# Substitutions in a nanobody against LolB

The target was the lipoprotein insertase outer membrane protein LolB from Leptothrix ochracea.

Target sequence: MSASPVFSRRDLVGAALAATLFSGCATPPPSITKITSGRMAMQVVNDASRSFNADFELQGSADRGQLLLSGMLGTRLAQATWTPTRVTLSTGSEQHTFQSLDHMALAVFGESIPLTALFDWIEGRPWPQAASEALPDKTPGFQQMGWTIDLQRLNEGRILAQRAAATAANTDAGLAHPELRLRIRLDRP

Starting nanobody, numbered sequentially along the chain: DVQLVESGGGLVQAGGSLRLSCAASGFTLSYYDMYWGRQAPGKGREWVSGIIKIDGTTAYASSVKGRFTISRDNAKNTLYLQMNNLKPEDTALYYCVKDGIDDSDDDPWSDEFYYWGQGTQVTVSS

Folding the sequences together gives this model.
Amino acid sequence: MSASPVFSRRDLVGAALAATLFSGCATPPPSITKITSGRMAMQVVNDASRSFNADFELQGSADRGQLLLSGMLGTRLAQATWTPTRVTLSTGSEQHTFQSLDHMALAVFGESIPLTALFDWIEGRPWPQAASEALPDKTPGFQQMGWTIDLQRLNEGRILAQRAAATAANTDAGLAHPELRLRIRLDRP
Amino acid sequence: DVQLVESGGGLVQAGGSLRLSCAASGFTLSYYDMYWGRQAPGKGREWVSGIIKIDGTTAYASSVKGRFTISRDNAKNTLYLQMNNLKPEDTALYYCVKDGIDDSDDDPWSDEFYYWGQGTQVTVSS
């Protein structure tokens, strides 16, 4: 009985390894798996029903990973998991499957949000598979895929991503869209 | 504009009950996660209970679970906290709290993710 807590502390290194063990792998994963956590707010300007504010925990990469969104008091709001071929979103007791992260974003938010690029944006860099442009006046950040990524407070763990509103005439798809604002505060700058 | 008006606080003996109300105006309550928070004398603010917008799932701090019940009436735009079996430790200023970003916020770098009401005092005597 009393030896289990000390042994459990060494087995805590395997909490991420325990998830690996449940995958049937006898080999432990690489010794360091980055977990990015903090608080995020997605604002659909003038549409509070599609806006949200949550604690987040992001793990993995655009190809394979997990996003956990939590409210206060630890309430699970949503969990997304994905592999190269499958995206699963769990909300409450419901579960939905999508072909990609971007398909999930469109279904959930009603907006084309490039979630695959978010993994590079939270690291302070443009997504490598699309062109980017520097911000004016040497402001830290970039523009990419119709978004402006402001990194001037990245050393404080803060990232601001904005997509301006557009009329149908001003979009490639011929569809109007609202202004979006994504504010991120990382737990560790 | 956005207002949260708490009522229903007061002085009550230990073991008693109170029901707090929060009349919300300037926004649709069901579009936001809503919370009750409290601040005891000389202490920091703490979360008490929450109800999420998506499906109405509720959560409680361990210190109040089983004694307090959060609910909402979306037709009346009102949030409630039923407090039973009150203890002296529950003495605090109780706040209705709206989750979400205020569209009128000029500061895109704001850390303010919550709007807190004025609060209603609950005092539980031993």

All structures and binding outcomes here were predicted by computation rather than measured.

1. The Gly100→Tyr/Phe113→Trp mutant, set against the starting design, was predicted to be a stronger binder. In CDR3, Trp113 kept phenylalanine's contacts with target Arg39, Ala41 and Asn53, and also reached Met40, Arg183 and Arg185. Gly100 had grazed target Asn53, whereas Tyr100 found no lasting partner. The larger ring at 113 plausibly covered the target's strands better, although neither substitution was tested alone. Both were carried forward.

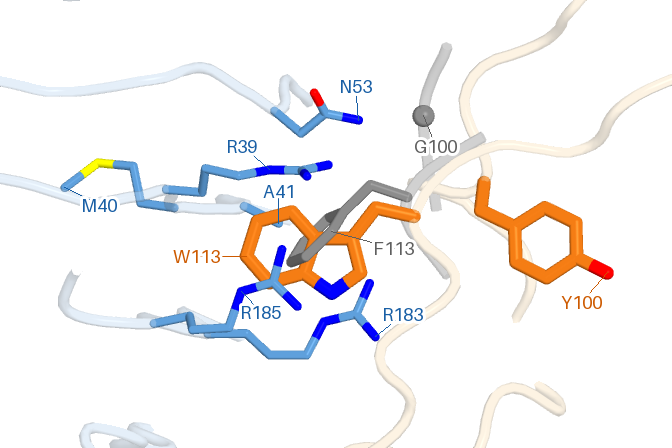
Gly100→Tyr/Phe113→Trp, with old side chains gray, new ones orange, and target residues including Arg39, Asn53 and Arg183 blue. These views use one predicted model apiece and draw its polar contacts as dashes; the text counts only contacts that most of the models share.

2. When Tyr35→Phe/Lys53→Leu was applied to the best design so far, binding was expected to weaken. Phe35 in CDR1 still rested against target Met72. In CDR2, however, leucine could not replace lysine's hydrogen bonds to the backbone of target Ala48 and Ser51. The binder's Trp113 also lost its backbone hydrogen bond to target Asn53. These polar losses may explain the decline, and the pair was dropped.

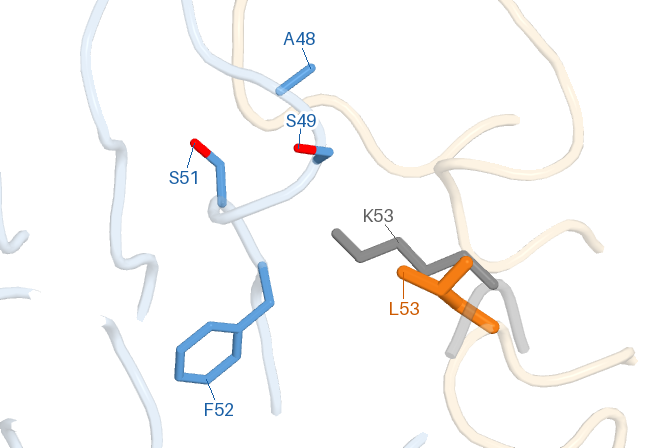
Lys53→Leu beside target Ala48, Ser49, Ser51 and Phe52.

3. The Tyr35→Gln/Asp102→Gly mutant showed poorer predicted binding and was set aside. Gln35 still met target Met72, and Asp102 in CDR3 had only brushed target Gln43 and Asn46. The binder's Asp99 lost its hydrogen bond to target Asn53. Glycine may have loosened the loop, but the substituted residues' own contacts explained little.

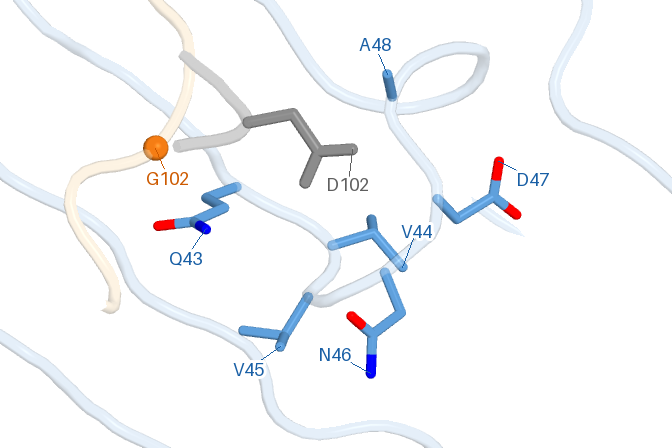
Asp102→Gly with the target stretch from Gln43 to Ala48.

4. Tyr32→Ala/Asp102→Tyr was modelled as probably indistinguishable from the best design so far. Ala32 in CDR1 gave up contact with target Ala48, while Tyr102 lay against target Gln43 and Arg183 and hydrogen-bonded to Gln43 through its backbone. Gain and loss may have cancelled, and neither substitution was kept.

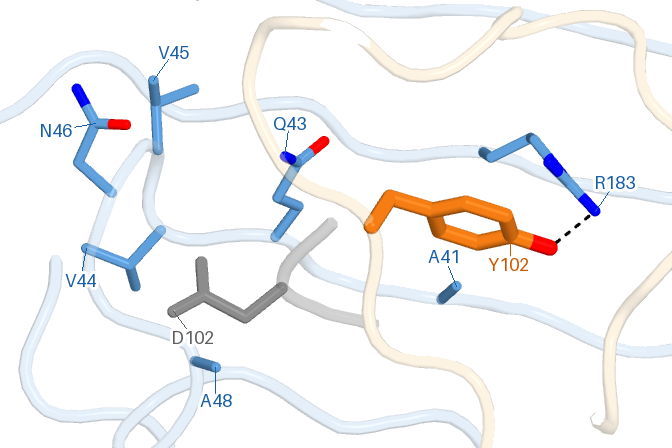
Asp102→Tyr with target residues including Gln43, Asn46 and Arg183.

5. Where Asp102→His/Pro108→Trp was introduced, predicted affinity slipped. His102 made a backbone hydrogen bond to target Gln43, and Trp108 reached beyond proline's partner, target Leu160, to Arg181 and Arg183. Yet the nanobody shifted, and its Tyr114 lost a hydrogen bond to target Asn53. Replacing a rigid proline with a bulky ring may have disturbed the fit of CDR3. The mutant was discarded.

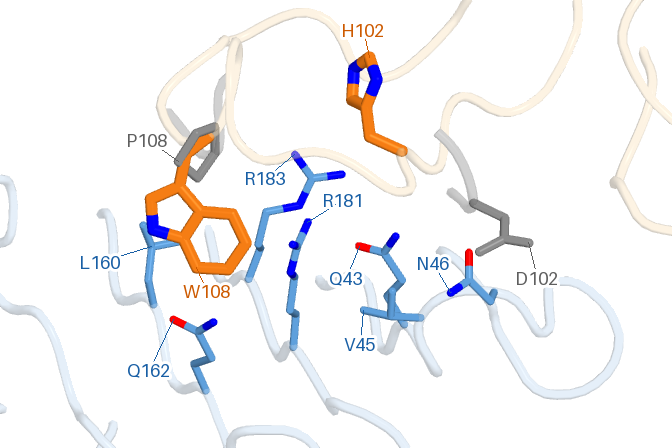
Asp102→His/Pro108→Trp near target Gln43, Leu160, Arg181 and Arg183.

6. Incorporating Ser104→Glu/Trp109→Asp was predicted to reduce affinity. In CDR3, Trp109 had spread across target Asp150, Gln152, Arg153, Arg158 and Leu160. Aspartate formed a salt bridge with Arg153 but packed against that residue alone, and Glu104 lost serine's faint contact with target Arg181. A new charge pair apparently could not replace the broad ring, and the substitutions were dropped.

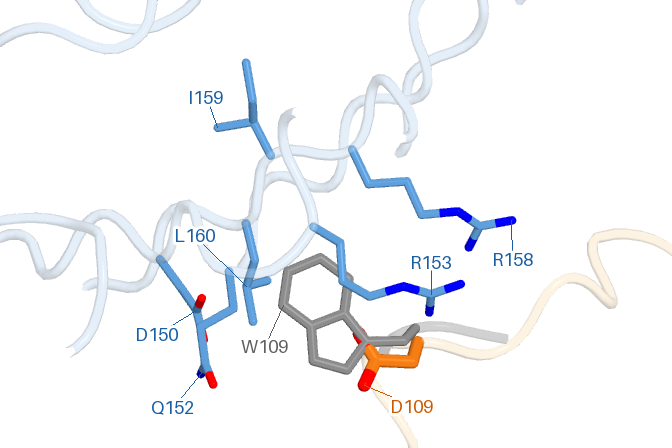
Trp109→Asp among target Asp150, Gln152, Arg153, Arg158 and Leu160.

7. The Trp109→Phe/Asp111→Tyr mutant, compared with the best design so far, was computed to be a weaker binder. Phe109 retained most of tryptophan's packing but lost target Gln152 and the backbone hydrogen bond to Arg158. Tyr111 touched target Arg183 but forfeited aspartate's salt bridges with Arg158 and Arg185. Removing a negative charge beside these arginines probably contributed. Neither change was kept.

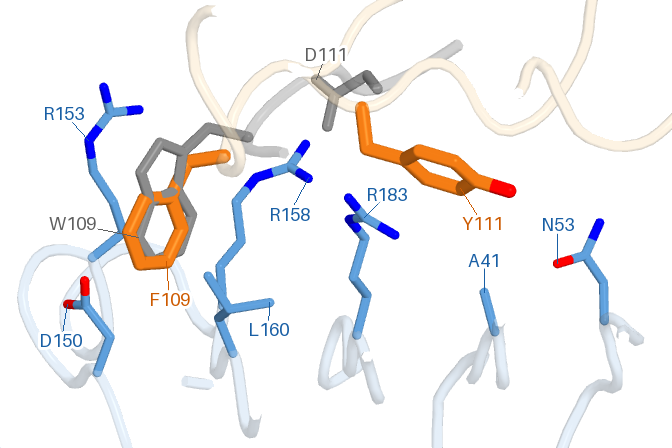
Trp109→Phe/Asp111→Tyr near target Arg153, Arg158, Leu160 and Arg183.

8. When Ile52→Leu/Trp109→Pro was applied, binding was expected to weaken greatly. Leu52 in CDR2 preserved contact with target Leu77, but Pro109 held none of tryptophan's partners. The nanobody moved, and its Pro108 came away from target Leu160. Proline lacks a broad aromatic face and constrains the backbone, either of which could have mattered. The pair was rejected.

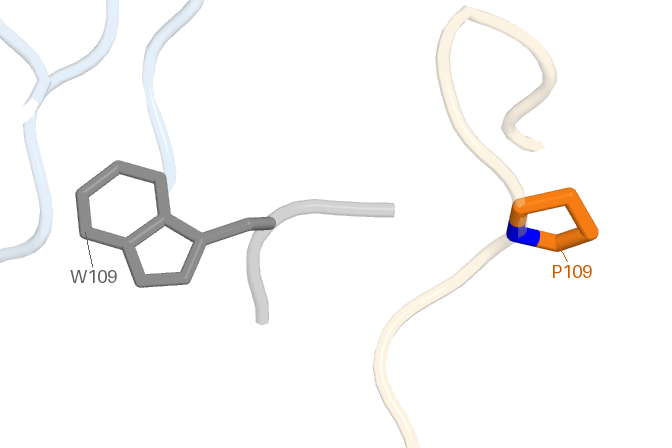
Trp109→Pro, with the old binder laid onto the new pose and no target residue close enough to draw.

9. The Trp109→Leu/Trp113→Tyr mutant showed poorer modelled binding and was not retained. Leu109 packed against only Arg153 and Leu160 of the target. Tyr113 lost target Met40, Arg183 and Arg185, along with the backbone hydrogen bond to Asn53. Both smaller side chains covered less surface, so either could have been responsible.

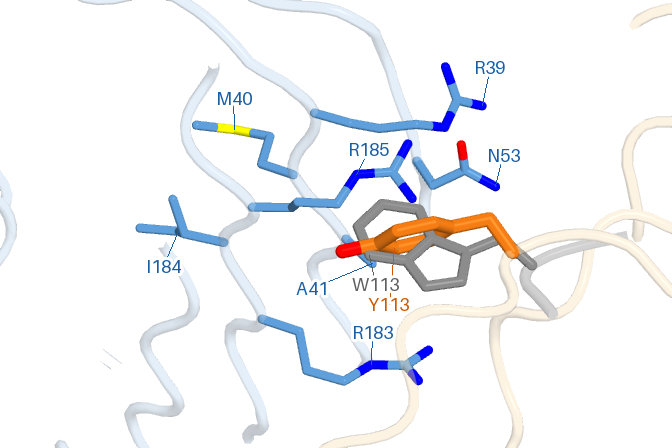
Trp113→Tyr with target residues including Arg39, Met40, Asn53 and Arg183.

10. Tyr32→His/Tyr35→Asn was predicted to bind about as tightly as the best design so far. His32 only skimmed target Ala48, where tyrosine had packed, and Asn35 stayed against target Met72. The binder's Asp99 and Tyr114 lost their hydrogen bonds to target Asn53, suggesting that these bonds alone did not explain earlier declines. The pair was not adopted.

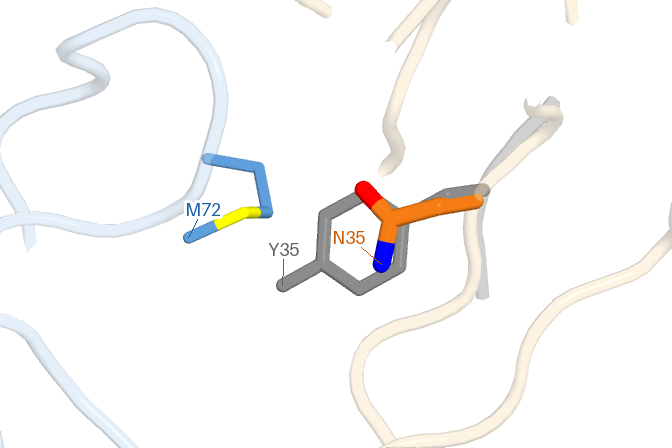
Tyr35→Asn beside target Met72.

11. Where Tyr32→Leu/Lys53→Arg was introduced, computed affinity climbed. Leu32 maintained contact with target Ala48, while Arg53 kept lysine's hydrogen bond to the backbone of target Ser51 but not Ala48. Elsewhere, the binder's Ile52 regained target Thr75, and its Asp103 hydrogen-bonded to target Gln43 and the Asn46 backbone. The local contacts did not explain the gain, which may have come from better overall seating. Both substitutions were carried forward.

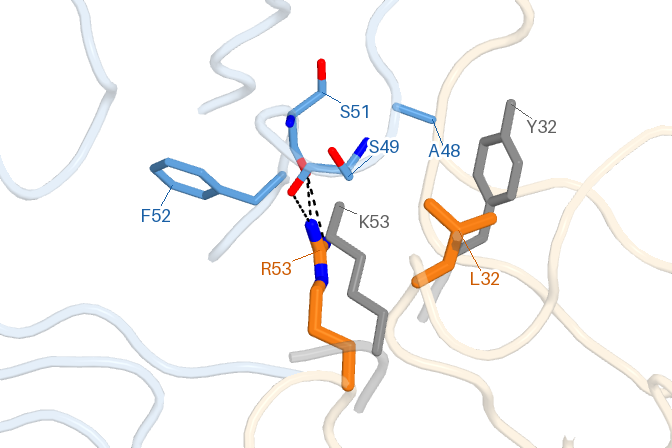
Tyr32→Leu/Lys53→Arg with target Ala48, Ser49, Ser51 and Phe52.

12. Incorporating Lys98→Met/Tyr114→Trp was predicted to boost affinity. In CDR3, position 98 made no stable target contact before or after. Trp114 lay against target Asn53 and Met72 as tyrosine had, without the hydrogen bond. The binder's Tyr35 and Asp99 gained hydrogen bonds to the backbones of target Met72 and Asn53, respectively, and Asp99 also met target Phe52. Either substitution might have settled these residues closer, and both were kept.

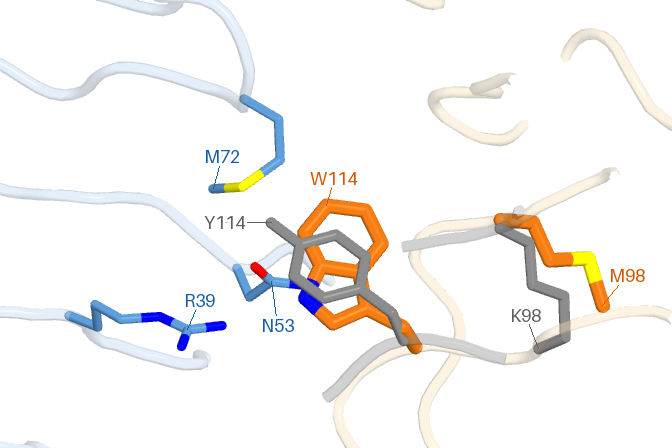
Lys98→Met/Tyr114→Trp with target Arg39, Asn53 and Met72.

13. The Ile101→Val/Trp113→Phe mutant, set against the best design so far, was a weaker binder in the prediction. Val101 kept target Gln43 and added Ser51 and Phe52. Phe113, however, lost target Arg39, Met40 and Arg183 and the backbone hydrogen bond to Asn53. This again suggested that the site preferred the larger ring, and the mutant was dropped.

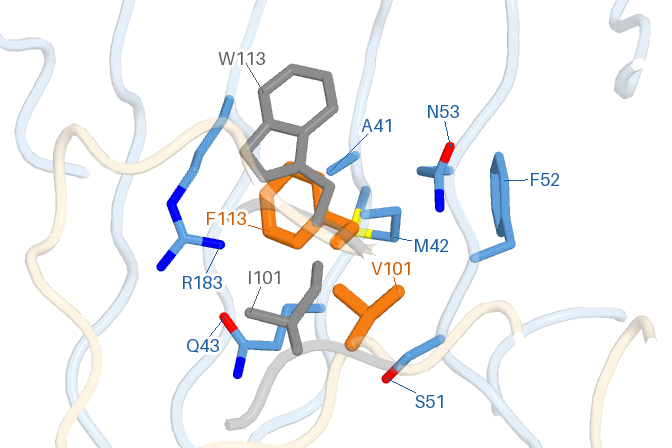
Ile101→Val/Trp113→Phe near target Ala41, Gln43, Phe52 and Asn53.

14. When Tyr31→Asn/Trp113→Arg was applied, binding was expected to weaken sharply. Tyr31 in CDR1 had touched target Ser49, and Trp113 had lain against target Arg39 and Arg183. A positive charge there could have been repelled, but the mutant could not be placed reliably on LolB, so its contacts were unknown. It was discarded.

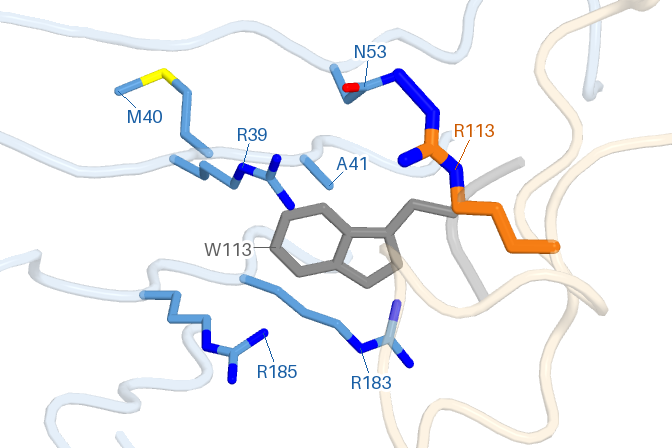
Trp113→Arg with target residues including Arg39, Arg183 and Arg185.

15. The Ile52→His/Asp55→Phe mutant showed poorer computed binding and was not kept. In CDR2, His52 held target Leu77 but lost Thr75. Phe55 met target Thr91, whereas aspartate had only grazed Gly92 and Ser93. Polar histidine may have suited this patch less than isoleucine, though the effect of Phe55 could not be separated.

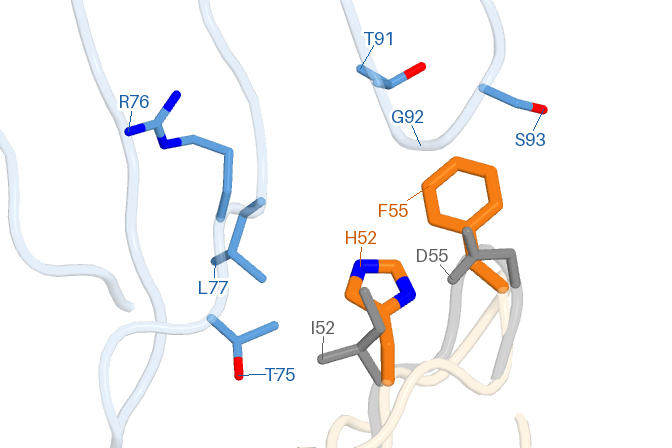
Ile52→His/Asp55→Phe near target Thr75, Leu77 and Thr91.

The best design overall came from mutant 12 and carried Tyr32→Leu/Lys53→Arg/Lys98→Met/Gly100→Tyr/Phe113→Trp/Tyr114→Trp. It was predicted to bind far better than the starting nanobody, with a confidently modelled interface.

Final sequence: DVQLVESGGGLVQAGGSLRLSCAASGFTLSYLDMYWGRQAPGKGREWVSGIIRIDGTTAYASSVKGRFTISRDNAKNTLYLQMNNLKPEDTALYYCVMDYIDDSDDDPWSDEWWYWGQGTQVTVSS

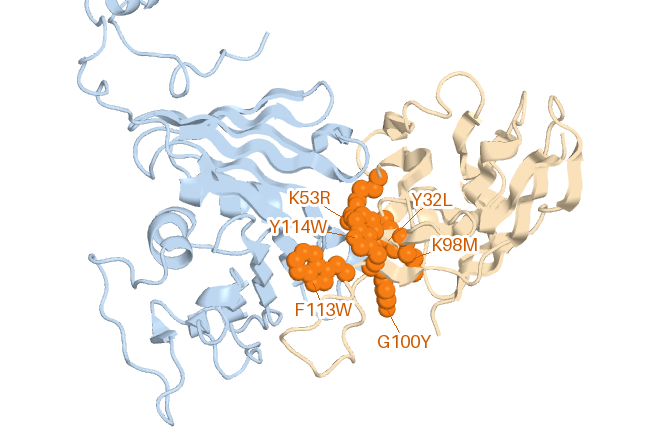
The whole final complex, with LolB pale blue, the nanobody pale orange and side chains that differ from the start as orange spheres.

The predictions favored an interface carried mainly by CDR3. Tryptophan at 109 covered the target patch around Arg153, Arg158 and Leu160, and tryptophan at 113 spanned the strands bearing Arg39, Asn53 and Arg183. Such broad rings can lie against both the charged ends and the aliphatic stems of arginines. Aspartate at 111 supplied a complementary charge, proline at 108 met target Leu160, and a large aromatic at 114 bridged target Asn53 and Met72.

Outside CDR3, the models favored an aliphatic residue at binder position 52 and a long hydrogen-bond donor at 53, while framework Trp47 rested on target Met72 and Leu73. Position 32 appeared tolerant. Because the substitutions came in pairs, these preferences remained inferences. The changes to avoid, by these predictions, were shrinking the tryptophan at 109 or 113, removing the charge at 111 and, above all, placing proline at 109 or arginine at 113.